Biochemist: What are we starting from?

Structural biologist: An antibody Fv against an AraC-type arabinose-binding/dimerisation domain-containing protein from Paenibacillaceae. Nothing here is measured: structures and binding effects alike are computed.

Biochemist: The target sequence is MQTYDLNNHLESAPKHIGALMGFERTKVLQLQLRAGAFVPEHDTDADVLIIVQKGTAVFDFSGKQVELTPQTLLHMPPLEKHSVRALDEDVEMVVIRIER

The starting Fv, numbered sequentially along each chain, is VH: QVKLVESGGGVVQPGRSLRLSCEASGFDYDINEMHWVRQAPGKGLEWVAVINYDLDITYYADSVKGRFTISRDNSKNTVFMQMDSLRAEDTAVYYCHRDDFDGDILYSYWGQGTLVTVSS VL: DIQMTQSPSTLSASVGDRVTITCRASQSVRKFLAWYQQKAGKAPKLLIYKASTLQSGVPSRFSGSGSETDFTLTISSLQPDDVATYYCQQWLSWELTFGQGTKVEIK

Backbone model:
Amino acid sequence: MQTYDLNNHLESAPKHIGALMGFERTKVLQLQLRAGAFVPEHDTDADVLIIVQKGTAVFDFSGKQVELTPQTLLHMPPLEKHSVRALDEDVEMVVIRIER
Amino acid sequence: QVKLVESGGGVVQPGRSLRLSCEASGFDYDINEMHWVRQAPGKGLEWVAVINYDLDITYYADSVKGRFTISRDNSKNTVFMQMDSLRAEDTAVYYCHRDDFDGDILYSYWGQGTLVTVSS
Amino acid sequence: DIQMTQSPSTLSASVGDRVTITCRASQSVRKFLAWYQQKAGKAPKLLIYKASTLQSGVPSRFSGSGSETDFTLTISSLQPDDVATYYCQQWLSWELTFGQGTKVEIK
């Protein structure tokens, strides 16, 4: 077994996107956004699970907005277009991508 | 020794296509993010596009959206930009560019540039 | 999107002069601002990032200051090797917006 630290990387950068680990068809990433930062609309050919460690992330699905908090788990199927932003505070997320 | 090298520039007529390549070498890791930045003759620097493979993101300046497509090859060390429906205003030197952080230290890499000329 | 406005567009000064270039962002970029030097026929070279952090190998006569929307690049004593065009560039957002440039010349 192996552990991976979820360090904050936002002191020197407005956002952080970094690989934590991967196996088989699975890739695990950190995604961290300074307050007001965003990720533009995109999709991926994989199932995506998102867990928030700190803050609130606002996801936009073609105009439908969903808030993620540390008490929320998001699942997106392959090819679902979305964008994400931080509002008034920084947000720290783990993103798990699973190719079918 | 870390190096970025652009290629694929040339002279083309309006409405035609070109494909630019940016080959990265000397990095200890796969290239996950790369930008294209262009500079028209006698003009300033203009950001064009970015790819981030970790998130499957491509993002474009409004001036090229719908016409340009950024991608990466399977070897994970070459980034491409397919430029379709070229216009005279796309004439520029095109640079590939990458920023890497090692803790708080920023390493900024630029290629030498490749010239694209769009004229009749 | 975030617009960057540099001033002046062209600057002529004597060797040894203190040179100041300003950059204004249309909205706050916090400290996520870089300064680049570009000599004719070459790619841009990073001088300063995070508004005031000097890149390794850059002479100490270069310094940067400011935050949010107003930023300054200073050359304390202009040298012949500093003849170039200088760009500010924000990197808060995904697009790396550049100022229009300041051409620095020796009188």

How does it sit?

Structural biologist: Heavy CDR-H2 reaches target Ile17, Leu29, Arg97 and the stretch from Val39 to Thr44. CDR-H3 and the light chain gather around the target's Ser12 to Pro14 loop, while light Trp94 lies across Lys15, Ile17 and Phe38 to Pro40.

Biochemist: Heavy Leu55, in CDR-H2, rests on target Ile17 and Val39. Does Leu55 to His make the Fv less effective?

Structural biologist: Yes, far less, by prediction. Histidine finds no steady contact, and neighbouring heavy Asp54 and Asp56 lose hydrogen bonds. This greasy patch probably suits leucine better than a polar ring.

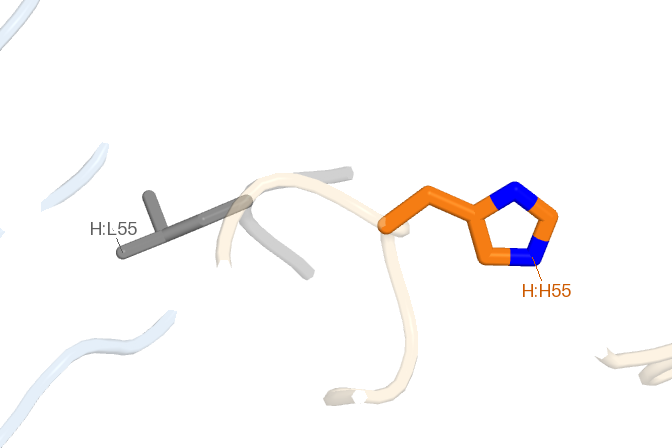
Heavy Leu55 to His, old binder overlaid on the new pose, with the old side chain gray and the new orange; target residues, blue elsewhere, are too distant to draw. These views use one predicted model apiece and draw its polar contacts as dashes; only those that persist from model to model count as bonds in the text.

Biochemist: Heavy Ile31 has no steady contact; heavy Asp54 touches target Leu29 and makes a backbone hydrogen bond with Arg97. With Ile31 to Glu and Asp54 to Leu, is binding predicted to drop?

Structural biologist: No, it's predicted to rise, so this becomes the incumbent. Leu54 keeps those contacts and adds target Ile17 and Gly18, while Glu31 stays unengaged. Replacing a charge beside hydrophobic residues plausibly helps, though the swaps aren't separated.

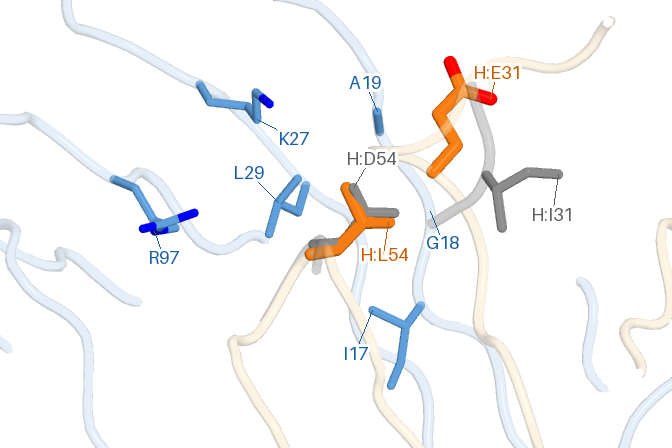
Heavy Asp54 to Leu and Ile31 to Glu, with target Ile17, Gly18, Leu29 and Arg97.

Biochemist: Light Leu92, in CDR-L3, only grazes target Pro14. How would binding shift with Leu92 to Phe?

Structural biologist: It would probably strengthen, and we carry it forward. The ring covers target Pro14, Gly36 and Ala37, whose compact shapes likely let a broad, flat side chain lie close.

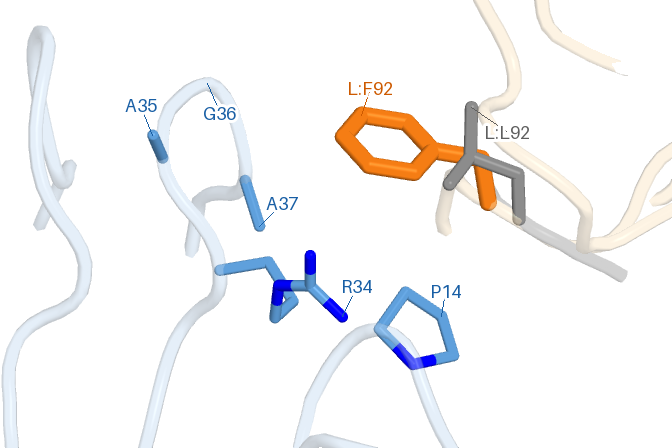
Light Leu92 to Phe, with target Pro14, Gly36 and Ala37.

Biochemist: Light Phe32, in CDR-L1, sits against target Ala13 and Pro14. What is the impact of Phe32 to Val?

Structural biologist: Predicted binding strength decreases. Valine retains Pro14 but loses Ala13, apparently covering too little of the loop.

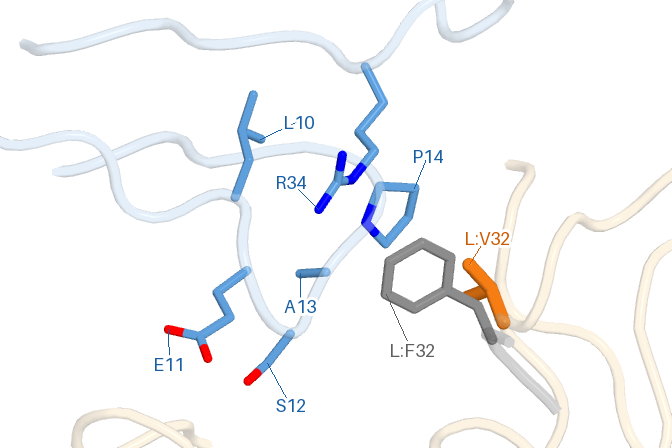
Light Phe32 to Val, with target Ala13 and Pro14.

Biochemist: Heavy Ile57 now contacts target Val39, Pro40 and His42. Light Trp94 spans its broad patch and hydrogen-bonds to the Phe38 backbone. Is a variant with Ile57 to Asn and Trp94 to Tyr poorer than the incumbent?

Structural biologist: Yes, a far poorer binder in the model. Asn57 keeps only His42, and Tyr94 loses Ile17 and Phe38, hydrogen bond included. Both give up nonpolar contact, so either could be responsible.

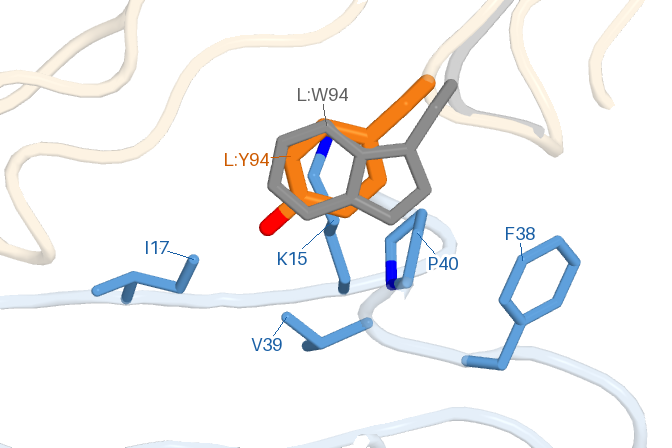
Light Trp94 to Tyr, with target Lys15, Ile17, Phe38, Val39 and Pro40.

Biochemist: Take heavy Ile57 to Asp, at that Val39 to His42 patch, with light Phe32 to Ile, over target Ala13 and Pro14. Should that bind worse?

Structural biologist: Yes, it's expected to be far worse. No reliable pose emerges, so contacts can't explain it. A charge against nonpolar surface and a lost ring are both suspects.

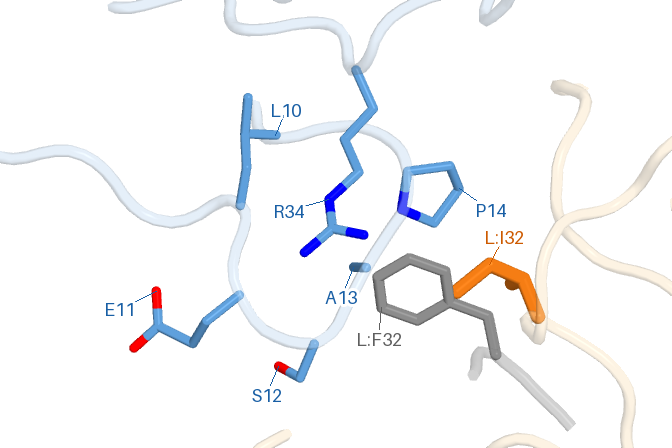
Light Phe32 to Ile, with target Ser12, Ala13 and Pro14.

Biochemist: Heavy Glu33 forms a salt bridge with target Lys15, and light Phe92 covers Pro14, Gly36 and Ala37. Do Glu33 to Trp and Phe92 to Asn render the binder less effective?

Structural biologist: Yes, predictions say so. Trp33 leans on target Lys15 and Ile17 but cannot pair charges, and Asn92 merely brushes Pro14. The added packing seemingly fails to repay the losses.

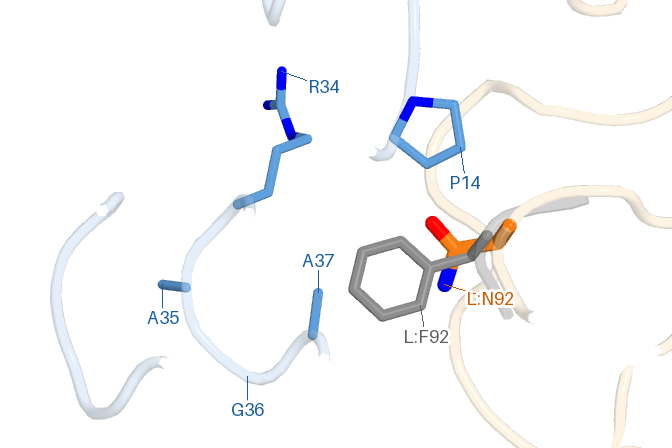
Light Phe92 to Asn, with target Pro14, Gly36 and Ala37.

Biochemist: Heavy Leu54 lies on target Ile17, Gly18 and Leu29. Assume Leu54 to Arg, with light Phe92 to Leu at the Pro14 patch. Does predicted binding fall?

Structural biologist: Yes, it falls. Arg54 gains a hydrogen bond to the Ile17 backbone but leaves Leu29, and Leu92 hardly reaches Pro14. Undoing the earlier phenylalanine gain could suffice, so arginine's own effect is unclear.

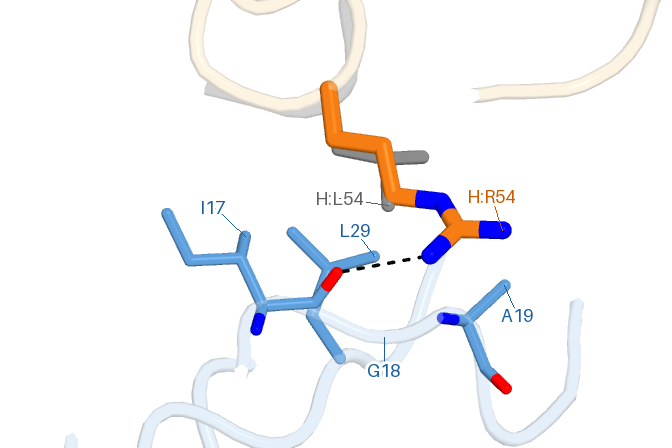
Heavy Leu54 to Arg, with target Ile17, Gly18 and Leu29.

Biochemist: Heavy Leu54 also has that backbone bond with target Arg97, and heavy Ile57 still meets Val39, Pro40 and His42. How would Leu54 to Ile with Ile57 to Glu shift things?

Structural biologist: Binding would likely weaken greatly. Ile54 keeps its packing but loses the bond, Glu57 holds only His42, and heavy Asp56 loses its Arg97 salt bridge. I suspect the charge at 57, though branching at 54 may also disturb the loop.

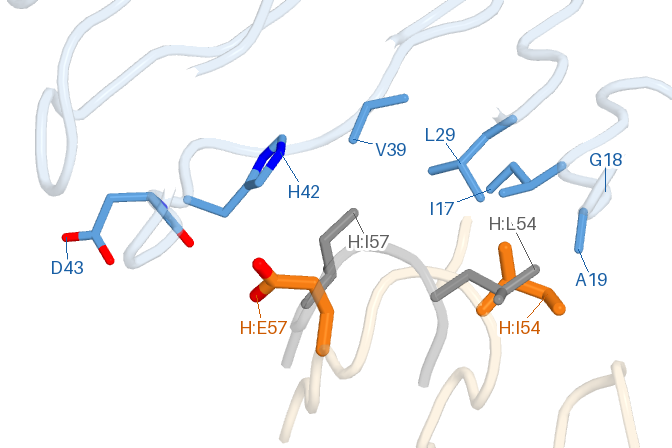
Heavy Leu54 to Ile and Ile57 to Glu, with target Ile17, Leu29, Val39 and His42.

Biochemist: Light Arg30 presses against target Arg34, positive beside positive. What does Arg30 to Thr do, together with heavy Leu54 to Met on the Ile17 and Leu29 patch?

Structural biologist: Modelled binding is essentially unaffected, so the incumbent stays. Met54 keeps leucine's contacts and adds target Ala19; Thr30 removes the repulsion but scarcely meets Arg34. Both may be tolerated, or their effects may cancel.

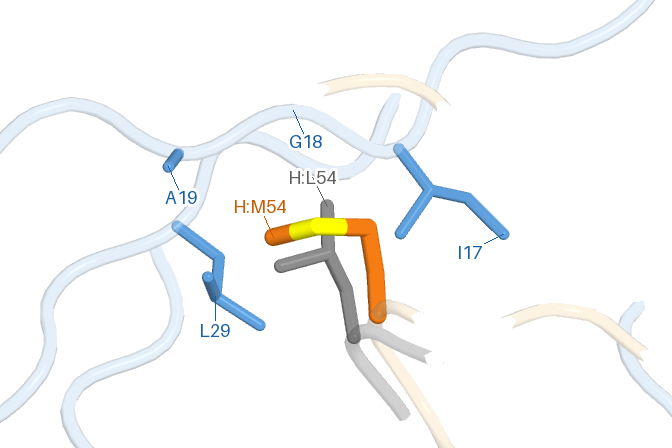
Heavy Leu54 to Met, with target Ile17, Gly18, Ala19 and Leu29.

Biochemist: Is light Phe32 to Ile alone, replacing the ring on target Ala13 and Pro14, poorer than the incumbent?

Structural biologist: Yes, poorer by prediction. Like valine, isoleucine holds only Pro14, suggesting that hydrophobicity without the ring's reach is insufficient. The drop is smaller than when heavy Asp57 accompanied it, which implicates that aspartate too.

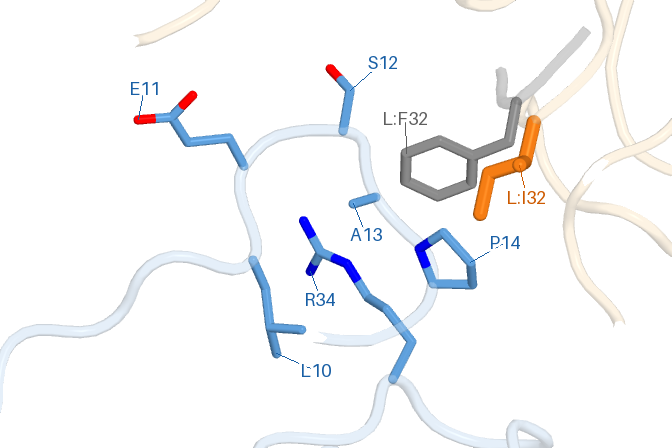
Light Phe32 to Ile, with target Ala13, Pro14 and Arg34.

Biochemist: Consider heavy Ile57 to Val, at target Val39, Pro40 and His42, with light Arg30 to Gln, facing target Arg34. Should this variant bind worse?

Structural biologist: No, it's predicted to bind better, and it becomes the incumbent. Val57 keeps Pro40 and His42, while heavy Leu55 picks up Val39. Gln30 hydrogen-bonds to Arg34 and the Ala35 backbone. Trading repulsion for bonds, which threonine didn't make, is a plausible cause, but valine may contribute.

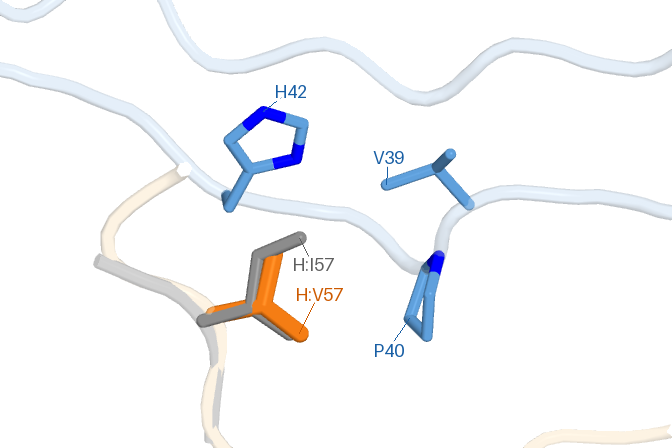
Heavy Ile57 to Val, with target Val39, Pro40 and His42.

Biochemist: Heavy Val57 now rests on target Pro40 and His42. Does Val57 to His make it less effective?

Structural biologist: Yes, according to the model. Histidine touches the same residues, so the contacts don't explain it. Still, every variant with a polar residue here has fared worse in prediction.

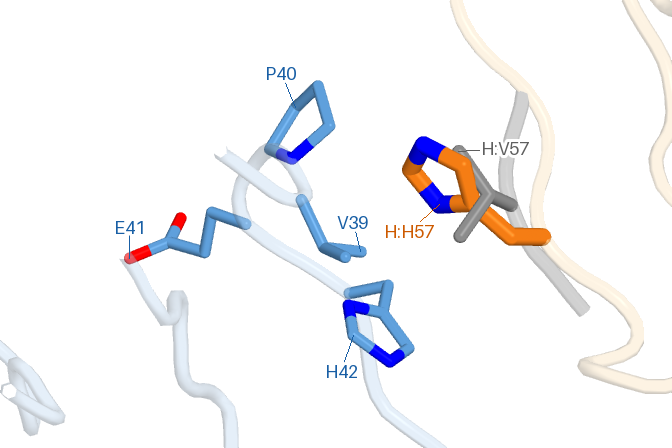
Heavy Val57 to His, with target Pro40 and His42.

Biochemist: In CDR-H3, heavy Phe101 contacts target Ser12 and Ala13, and heavy Asp104 hydrogen-bonds to Ser12. With Phe101 to Tyr and Asp104 to Thr, is binding predicted to drop?

Structural biologist: No, it's predicted to stay about level, and we keep the incumbent. Thr104 disengages, while Tyr101 leaves Ala13 and hydrogen-bonds to Ser12, perhaps compensating.

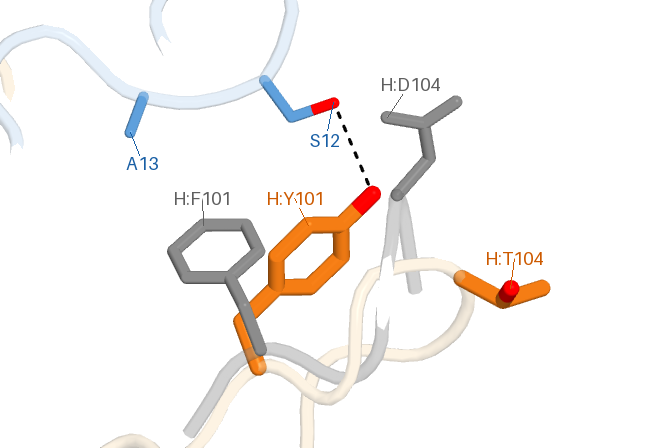
Heavy Phe101 to Tyr and Asp104 to Thr, with target Ser12 and Ala13.

Biochemist: Heavy Asn32 skims target Ile17, and light Lys50 touches and hydrogen-bonds to target Ser12. How would Asn32 to Arg with Lys50 to Thr shift binding?

Structural biologist: It would probably not shift, so neither is kept. Arg32 remains peripheral and Thr50 makes no steady contact, suggesting that the lysine's bond is dispensable.

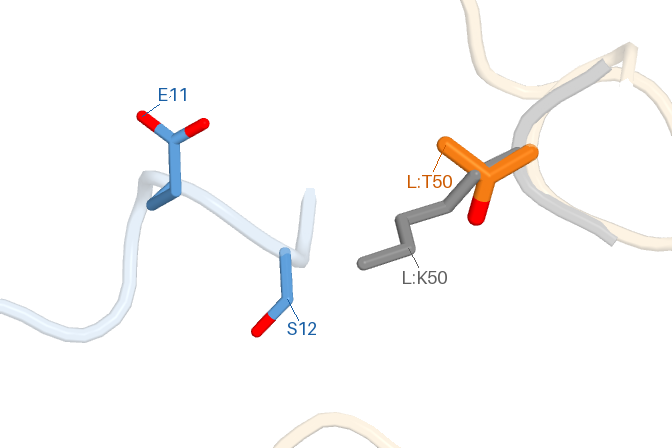
Light Lys50 to Thr, with target Glu11 and Ser12.

Biochemist: Heavy Asn52 just reaches target Ile17, while light Phe92 covers Pro14, Gly36 and Ala37. What is the impact of Asn52 to Leu with Phe92 to Leu?

Structural biologist: Computed binding strength decreases. Leu52 settles against Ile17, but Leu92 holds only Pro14, and heavy Glu33 loses its Lys15 salt bridge. Losing the ring again probably matters, though Leu52 isn't tested alone.

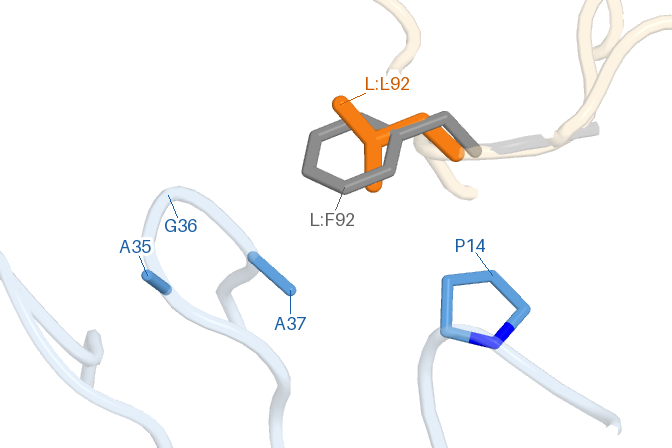
Light Phe92 to Leu, with target Pro14, Gly36 and Ala37.

Biochemist: Which design comes out best overall?

Structural biologist: The one carrying heavy Glu31, Leu54 and Val57 with light Gln30 and Phe92. It is predicted to bind far better than the start, with a confidently modelled interface.

Its sequence is VH: QVKLVESGGGVVQPGRSLRLSCEASGFDYDENEMHWVRQAPGKGLEWVAVINYLLDVTYYADSVKGRFTISRDNSKNTVFMQMDSLRAEDTAVYYCHRDDFDGDILYSYWGQGTLVTVSS VL: DIQMTQSPSTLSASVGDRVTITCRASQSVQKFLAWYQQKAGKAPKLLIYKASTLQSGVPSRFSGSGSETDFTLTISSLQPDDVATYYCQQWFSWELTFGQGTKVEIK

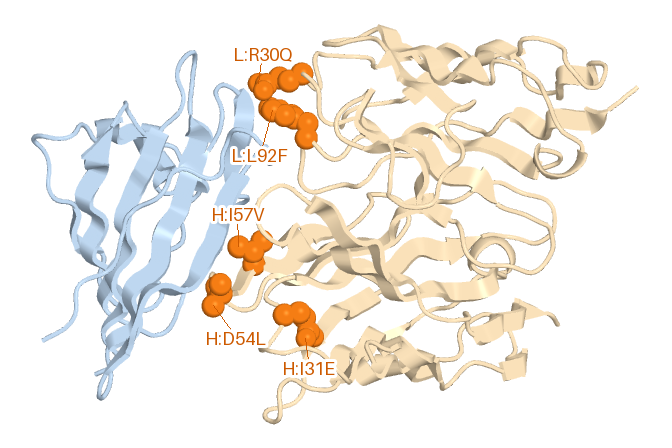
The final complex, target pale blue and binder pale orange, with side chains that differ from the start as orange spheres.

Biochemist: So what does this target want?

Structural biologist: The predictions favor aromatic rings at light 32 and 92 around target Pro14, with light Trp94 retained across Ile17 and Phe38. In CDR-H2 they favor nonpolar side chains: leucine or perhaps methionine at heavy 54, leucine at 55, and valine or isoleucine at 57.

Around that core, the favored design pairs heavy Glu33 with target Lys15, heavy Asp56 with Arg97, and neutral light Gln30 with Arg34. Individual hydrogen bonds to target Ser12 look more negotiable. The predictions argue against shrinking the light-chain rings, putting histidine at heavy 55, or placing polar and especially acidic residues at heavy 57.